Designing a minibinder against a cupin domain

A tryptophan sits among the strands of this target, a cupin type-2 domain-containing protein from Chloroflexota, where an 89-residue minibinder is modelled to dock. All structures and binding effects here are computed rather than measured, so they may be mistaken.

Target sequence: MFIIRESPGTTSRPHWHHDFDEWWYIAQGKLSFAVGEESTKIQAREGDIVFVPRGFRHSITTANGEDSLRLPVTTVESAHVYMDGDDSAPPPRI

Starting binder: EARFAFVLRPDNSAAVIIITDDGKIYVVYIRKNSELRKQAKELRKRAKEMVKNGSDEESRREAYELAQELLDEVLKSPPGEIEEVEVEQ

Modelled complex:
């Protein structure tokens, strides 16, 4: 498992999984998690633990200020990553 | 059908964010309890160690198992304050 560093203004590509839940520990910075098709925003900062259940479409934006650092907490080495526009993907739960 | 995500803060109890099928958002604040606080503290400790020193398969597995136990504790915690929140675009 590796630490993800992103600069302010960076937004990760939206995606979801069906096989496992996703967890993060926020080691540095401020982040906005956009969850679901309606882009509900969850604000997170250093020290937070964030949970997004399987099937939830999400993307992660690093807020203004310092770079963000987050640690994904997962055991899955390889998983299906579903993205918008993948015609074969099962739909997200949202 | 309701869907949820949550943020667990270091100095507060969990805030569970529930998103209903019609797009309404509710924030359910979970009262602090010693078991929830204890599990979260341990998960943060392990996460901090992995950030500083790296991780191996065993430590990642242990952290994930703790996280899933934490989820169970969050789900069975009685709700505290409930707040309906409008989505900001």
């Amino acid at each position: 498992m590796f630490i993800i560093r992103e600069s302010p203004g960076t937004t990760s590509r939206p995606h979801w999984h069906h096989d496992f839940d996703e967890w993060w520990y926020i080691a540095q910075g401020k982040l906005s998690f956009a969850v679901g098709e309606e882009s509900t925003k969850i604000q997170a900062r250093e020290g937070d633990i964030v949970f997004v259940p399987r099937g939830f479409r999400h993307s992660i934006t690093t807020a203004n200020g310092e770079d963000s650092l987050r640690l994904p907490v997962t055991t899955v080495e390889s998983a299906h990553v579903y993205m918008d526009g993948d015609d074969s993907a099962p739909p997200p739960r949202i | 059908e309701a869907r949820f995500a949550f943020v667990l803060r270091p100095d507060n109890s969990a805030a569970v964010i529930i998103i209903t099928d019609d797009g309404k958002i509710y924030v359910v604040y979970i009262r602090k309890n010693s078991e929830l606080r204890k599990q979260a503290k341990e998960l943060r400790k392990r996460a901090k160690e992995m950030v500083k020193n790296g991780s191996d398969e065993e430590s990642r597995r242990e952290a994930y198992e703790l996280a899933q136990e934490l989820l169970d504790e969050v789900l069975k915690s009685p709700p505290g304050e409930i707040e309906e929140v409008e989505v900001e675009q």

The binder's first strand pairs with the target's backbone at I49 and F51, while its two helices cover the surface around the target's W23 and Y25. Each mutant is made from, and compared with, the best design so far.

1. Problem: The binder's loop residue P10 rests on the target's G47, and its Y64, in helix 2, lies against the target's W23, V73, T74 and T75. What follows from P to T at position 10 and Y to I at position 64? Solution: Predicted affinity falls, so the starting design stays. The isoleucine keeps V73 and T75 but misses W23 and T74, and the threonine only grazes the target. Losing the broad ring or the rigid proline could be responsible.

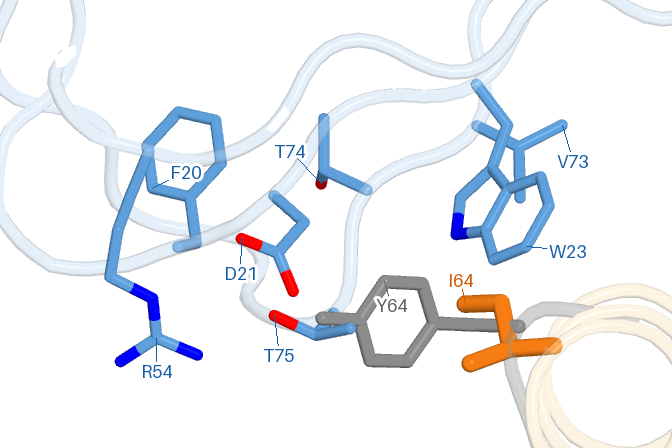
Y to I at position 64 near the target's W23, V73, T74 and T75, with the old side chain gray, the new one orange and target residues blue. In every panel, a dashed line is a polar contact in that particular model; some don't hold up in repeat predictions, and the text doesn't count them.

2. Problem: The binder's A5, in strand 1, skims the target's I42, F51, P53 and F56, and its L70, in helix 2, skims W23 and I49. How do A to E at position 5 and L to F at position 70 fare? Solution: The modelled interface deteriorates, and both are dropped. The glutamate meets the target's V35 and I42 and the phenylalanine meets F51, while the binder's F4 and F6 lose aromatic packing. Placing a charge among hydrophobic residues may be part of the cost.

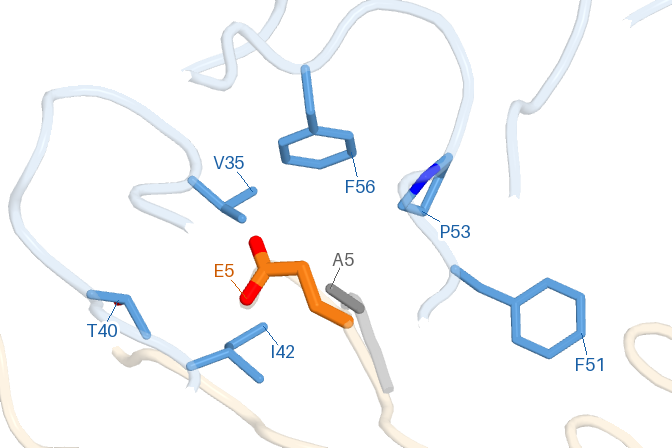
A to E at position 5, with the target's V35, I42 and F51.

3. Problem: In helix 1, the binder's R44 leans on the target's Y25 and I49 and hydrogen-bonds to the G47 backbone, while its R61, in helix 2, has no lasting contact. What about R to Q at position 44 with R to D at position 61? Solution: This mutant is expected to be a much weaker binder and is discarded. The glutamine retains the hydrogen bond and I49 but loses Y25, and the aspartate brushes the target's T75 and V76. Both substitutions make the binder more negative, which may suit this acidic target poorly.

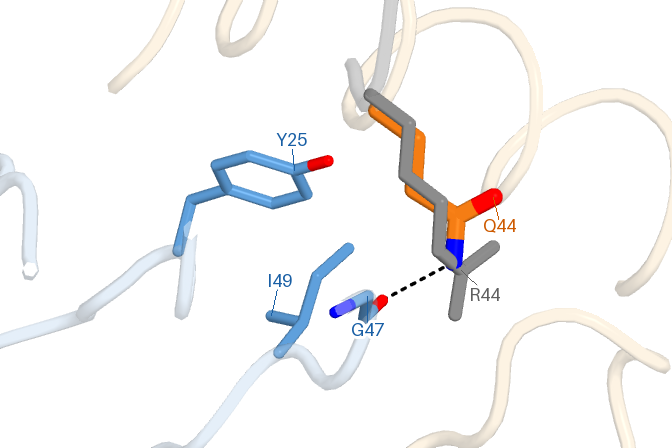
R to Q at position 44, with the target's Y25, G47 and I49.

4. Problem: The binder's D11 sits in a loop without steady target contact. Does D to Q at position 11 matter? Solution: It is predicted to be damaging, so aspartate stays. The glutamine makes no steady contact either, yet the binder's Q68 and L71 lose their hold on the target's W23. Local contacts do not explain this, though aspartate may help shape the loop.

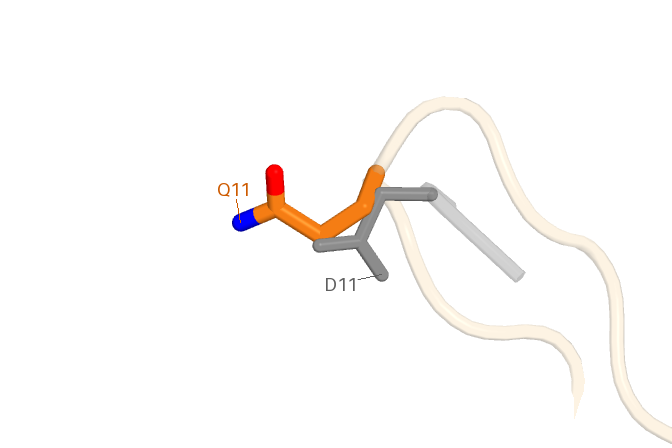
D to Q at position 11, with no target residue close enough to draw.

5. Problem: The binder's F6, in strand 1, nestles against the target's W23 and F51 and pairs with the F51 backbone. What does F to W at position 6 do? Solution: Predicted affinity is lower, and phenylalanine is retained. The tryptophan preserves the backbone pairing and F51 packing but trades W23 for I49. The smaller ring probably fits better between the target's two aromatics.

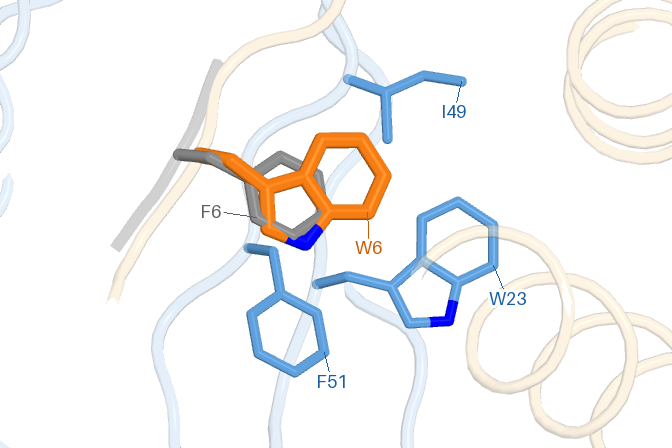
F to W at position 6, with the target's W23, I49 and F51.

6. Problem: The binder's F4, in strand 1, rests on the target's F51, and its A47, in helix 1, touches Y25. What comes of F to V at position 4 and A to F at position 47? Solution: The modelled interface improves, and both substitutions enter the best design so far. The new phenylalanine spans the target's Y25, I49, L71 and V73, while the valine hardly reaches F51. Filling that hydrophobic patch is a plausible explanation, although neither substitution is tested alone.

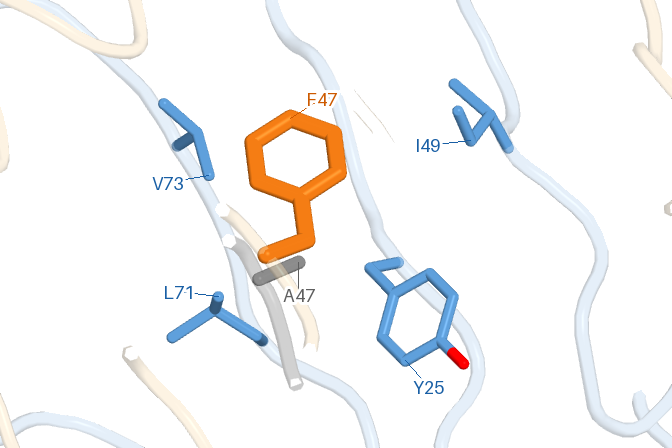
A to F at position 47, with the target's Y25, I49, L71 and V73.

7. Problem: In strand 1, the binder's V7 sits against the target's I42 and D48. How does V to S at position 7 compare? Solution: A weaker binder is expected, so valine remains. The serine makes only glancing contacts with these residues and their neighbours. Valine's branched, nonpolar side chain likely both covers I42 and supports the strand's shape.

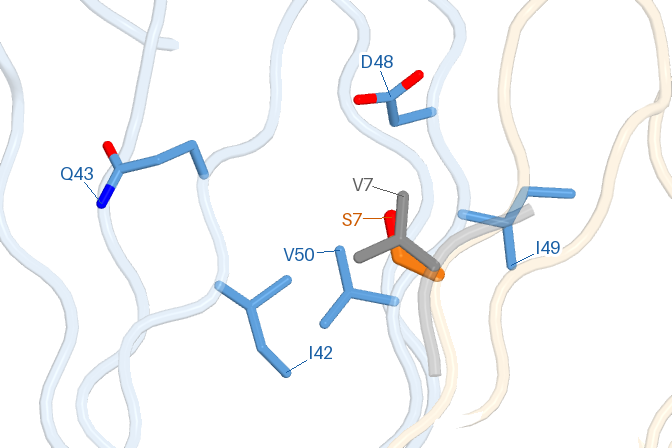
V to S at position 7, with the target's I42, D48 and V50.

8. Problem: In helix 2, the binder's A67 touches the target's W23, and the binder's L71 touches W23 and F51. What happens with A to N at position 67 and L to F at position 71? Solution: Predicted affinity falls sharply, and neither is kept. Both new residues keep the same partners, but the binder's K48 leaves the target's Y25 and its R3 leaves R93. Extra bulk beside W23 may shift the binder.

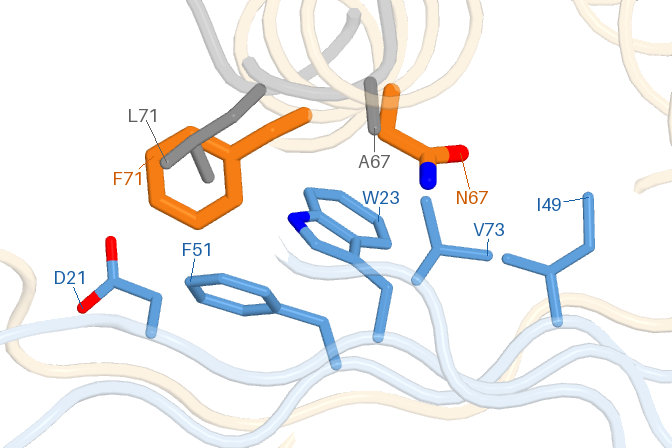
A to N at position 67 and L to F at position 71, with the target's W23 and F51.

9. Problem: The binder ends in Q89, which has no persistent target contact. What is the effect of Q to H at position 89? Solution: Predicted affinity is essentially unchanged, and the substitution is not adopted. The histidine also stays clear of the target, which probably explains the tolerance, although some contacts rearrange near the binder's other end.

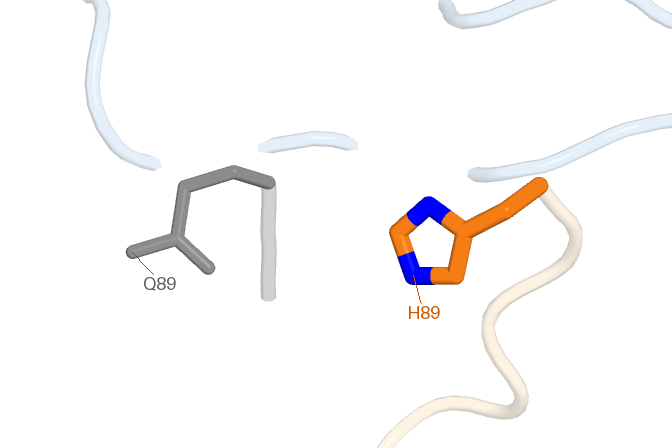
Q to H at position 89, with the old binder laid onto the new pose and no target residue close enough to draw.

10. Problem: The binder's E1 just reaches the target's R93, and its I19, in strand 2, lies on I94. How do E to S at position 1 and I to Q at position 19 turn out? Solution: The pair is predicted to be tolerated, without a gain that would carry it forward. The serine has no steady contact, and the glutamine skims the target's E38 and I94. Contacts with the target's tail seem to contribute little.

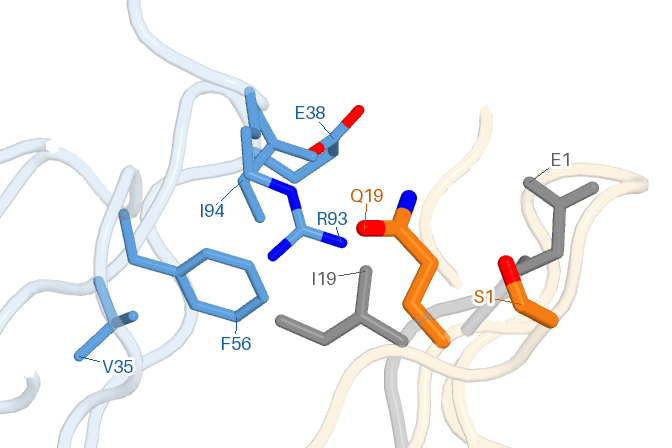
E to S at position 1 and I to Q at position 19, with the target's E38, R93 and I94.

11. Problem: The binder's R44 now touches the target's I49 and still hydrogen-bonds to the G47 backbone. What does R to W at position 44 bring? Solution: The modelled interface deteriorates greatly, so arginine stays. The tryptophan keeps both contacts and adds Y25, but the binder's F47 loses the target's L71. Since glutamine also kept the hydrogen bond, arginine's charge or long, flexible shape may be what matters.

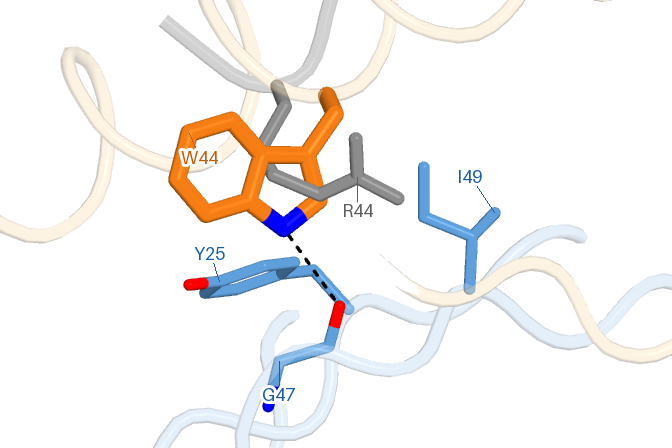
R to W at position 44, with the target's Y25, G47 and I49.

12. Problem: In helix 2, the binder's R60 now lies against the target's V76. What results from R to S at position 60? Solution: Predicted affinity holds about level, and the best design so far stands. The serine gives up V76 and merely brushes the target's M1 and V73, suggesting that this peripheral contact is dispensable.

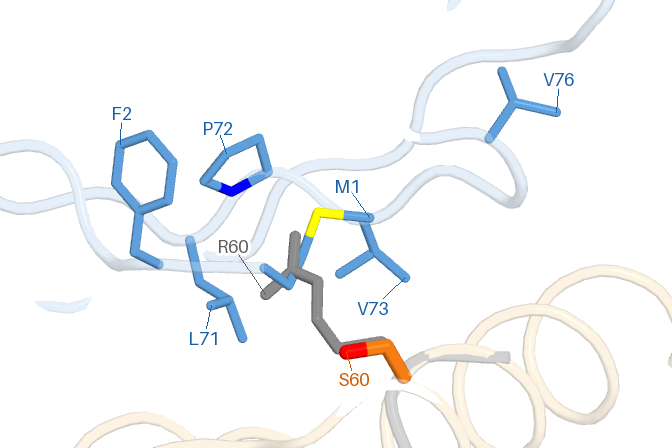
R to S at position 60, with the target's M1, V73 and V76.

13. Problem: In helix 2, the binder's A63 grazes the target's V73, and the binder's L71 rests on W23 and F51. How does A to S at position 63 fare alongside L to F at position 71? Solution: The combination is predicted to be severely damaging and is set aside. The serine has no steady contact, the phenylalanine keeps both partners, and the binder's Q68 loses its hydrogen bond to W23. Both mutants with phenylalanine here fare badly, which suggests crowding, though each carries another substitution.

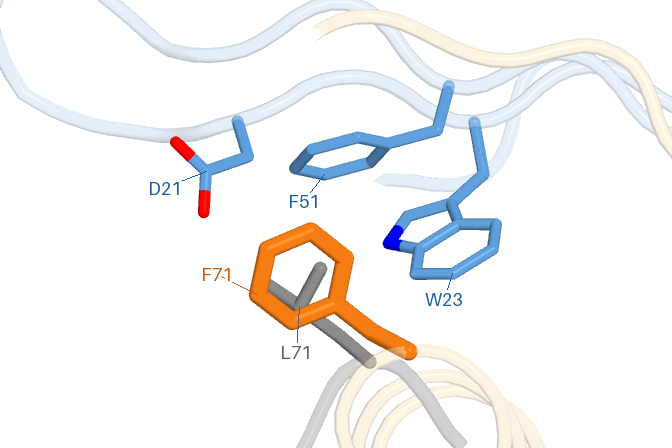
L to F at position 71, with the target's D21, W23 and F51.

14. Problem: The binder's L43, in helix 1, sits on the target's I49. What does L to F at position 43 change? Solution: Predicted affinity is far lower, and leucine is kept. The ring adds contact with the target's W23, but the binder's F47 loses I49 and its V51 loses Y25 and A27. The ring probably fits poorly and displaces its neighbours along the helix.

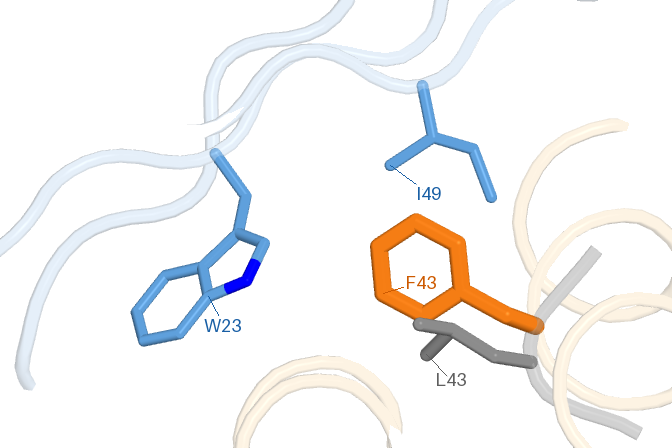
L to F at position 43, with the target's W23 and I49.

15. Problem: The binder's L43 touches the target's I49, while its loop residue G54 has no regular partner. What about L to H at position 43 with G to E at position 54? Solution: This mutant is expected to be a weaker binder and goes no further. The histidine loses steady target contact, and the glutamate only skims the target's M1. Leucine may suit this spot better than either ring, though replacing glycine could also strain the loop.

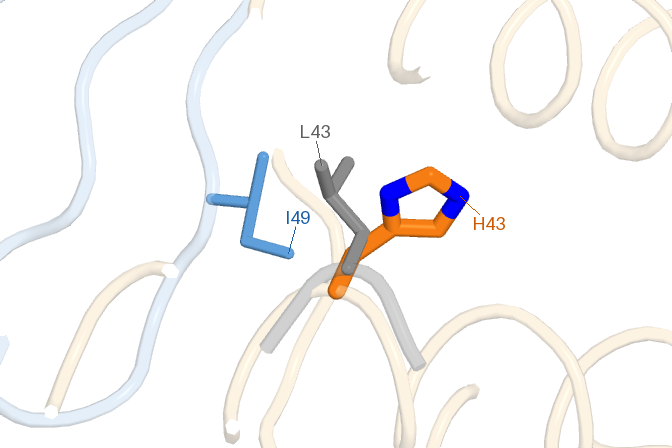
L to H at position 43, with the target's I49.

16. Problem: The binder's R44 contacts the target's G47 and I49, and its R60 contacts V76. What follows from R to Q at position 44 and R to H at position 60? Solution: Predicted affinity falls, so both arginines remain. The glutamine keeps only the G47 hydrogen bond, the histidine settles on the target's F2 and L71, and the binder's F47 loses that leucine. Position 44 is the likelier cause, since position 60 tolerates serine.

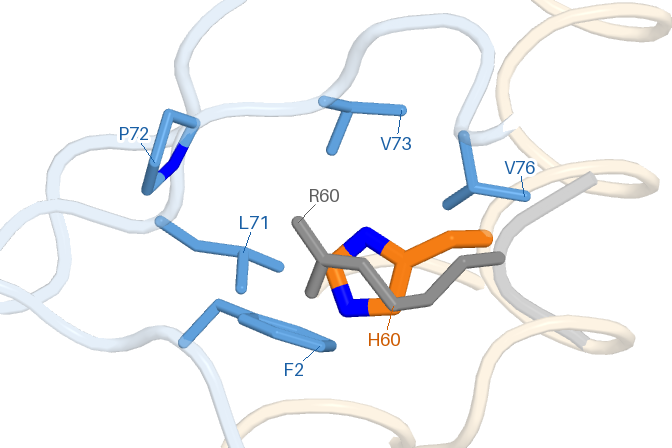
R to H at position 60, with the target's F2, L71 and V76.

17. Problem: In strand 2, the binder's I17 rests on the target's I42. What is the result of I to V at position 17? Solution: The substitution is predicted to be advantageous and is kept. The valine still touches I42, while the binder's A5 gains the target's V52 and its R3 leaves F56 and R93. The shorter side chain may let the strands settle more comfortably.

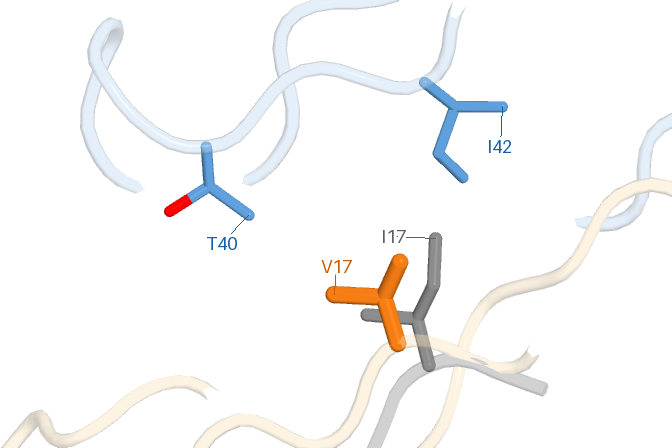
I to V at position 17, with the target's T40 and I42.

The best design overall carries F to V at position 4, I to V at position 17 and A to F at position 47. Its modelled interface is confident, and it is expected to be a much stronger binder than the starting design.

Final binder: EARVAFVLRPDNSAAVVIITDDGKIYVVYIRKNSELRKQAKELRKRFKEMVKNGSDEESRREAYELAQELLDEVLKSPPGEIEEVEVEQ

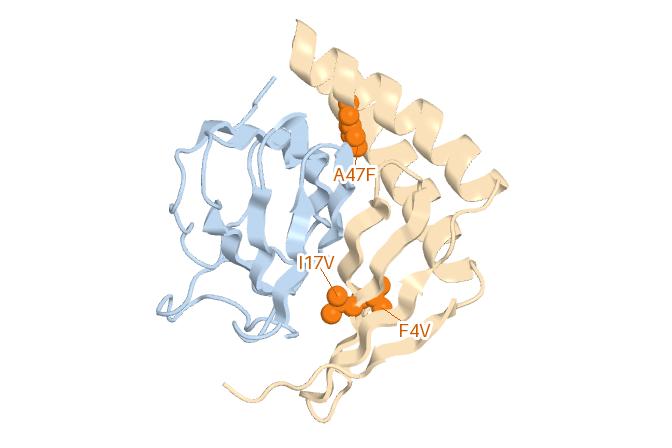
The whole final complex, with the target pale blue, the binder pale orange and side chains that differ from the start as orange spheres.

For this target, the predictions favor a binder strand that pairs with the target's I49 and F51, with phenylalanine at binder position 6 against W23 and F51, and valines at 7 and 17 against I42. In helix 1 they favor leucine at 43, arginine at 44 and, tested together with valine at 4, phenylalanine at 47 over the target's Y25, I49, L71 and V73. Around the target's W23, the best design keeps the binder's Y64, A67, Q68 and L71, though none is tested alone. Binder positions 1, 19, 60 and 89 appear forgiving.

The predictions argue against larger rings at binder positions 6, 43, 44 and probably 71, against serine at 7, and against glutamine at 11. Added bulk seems useful only where there is room, and a new contact may not be worth having if it displaces its neighbours.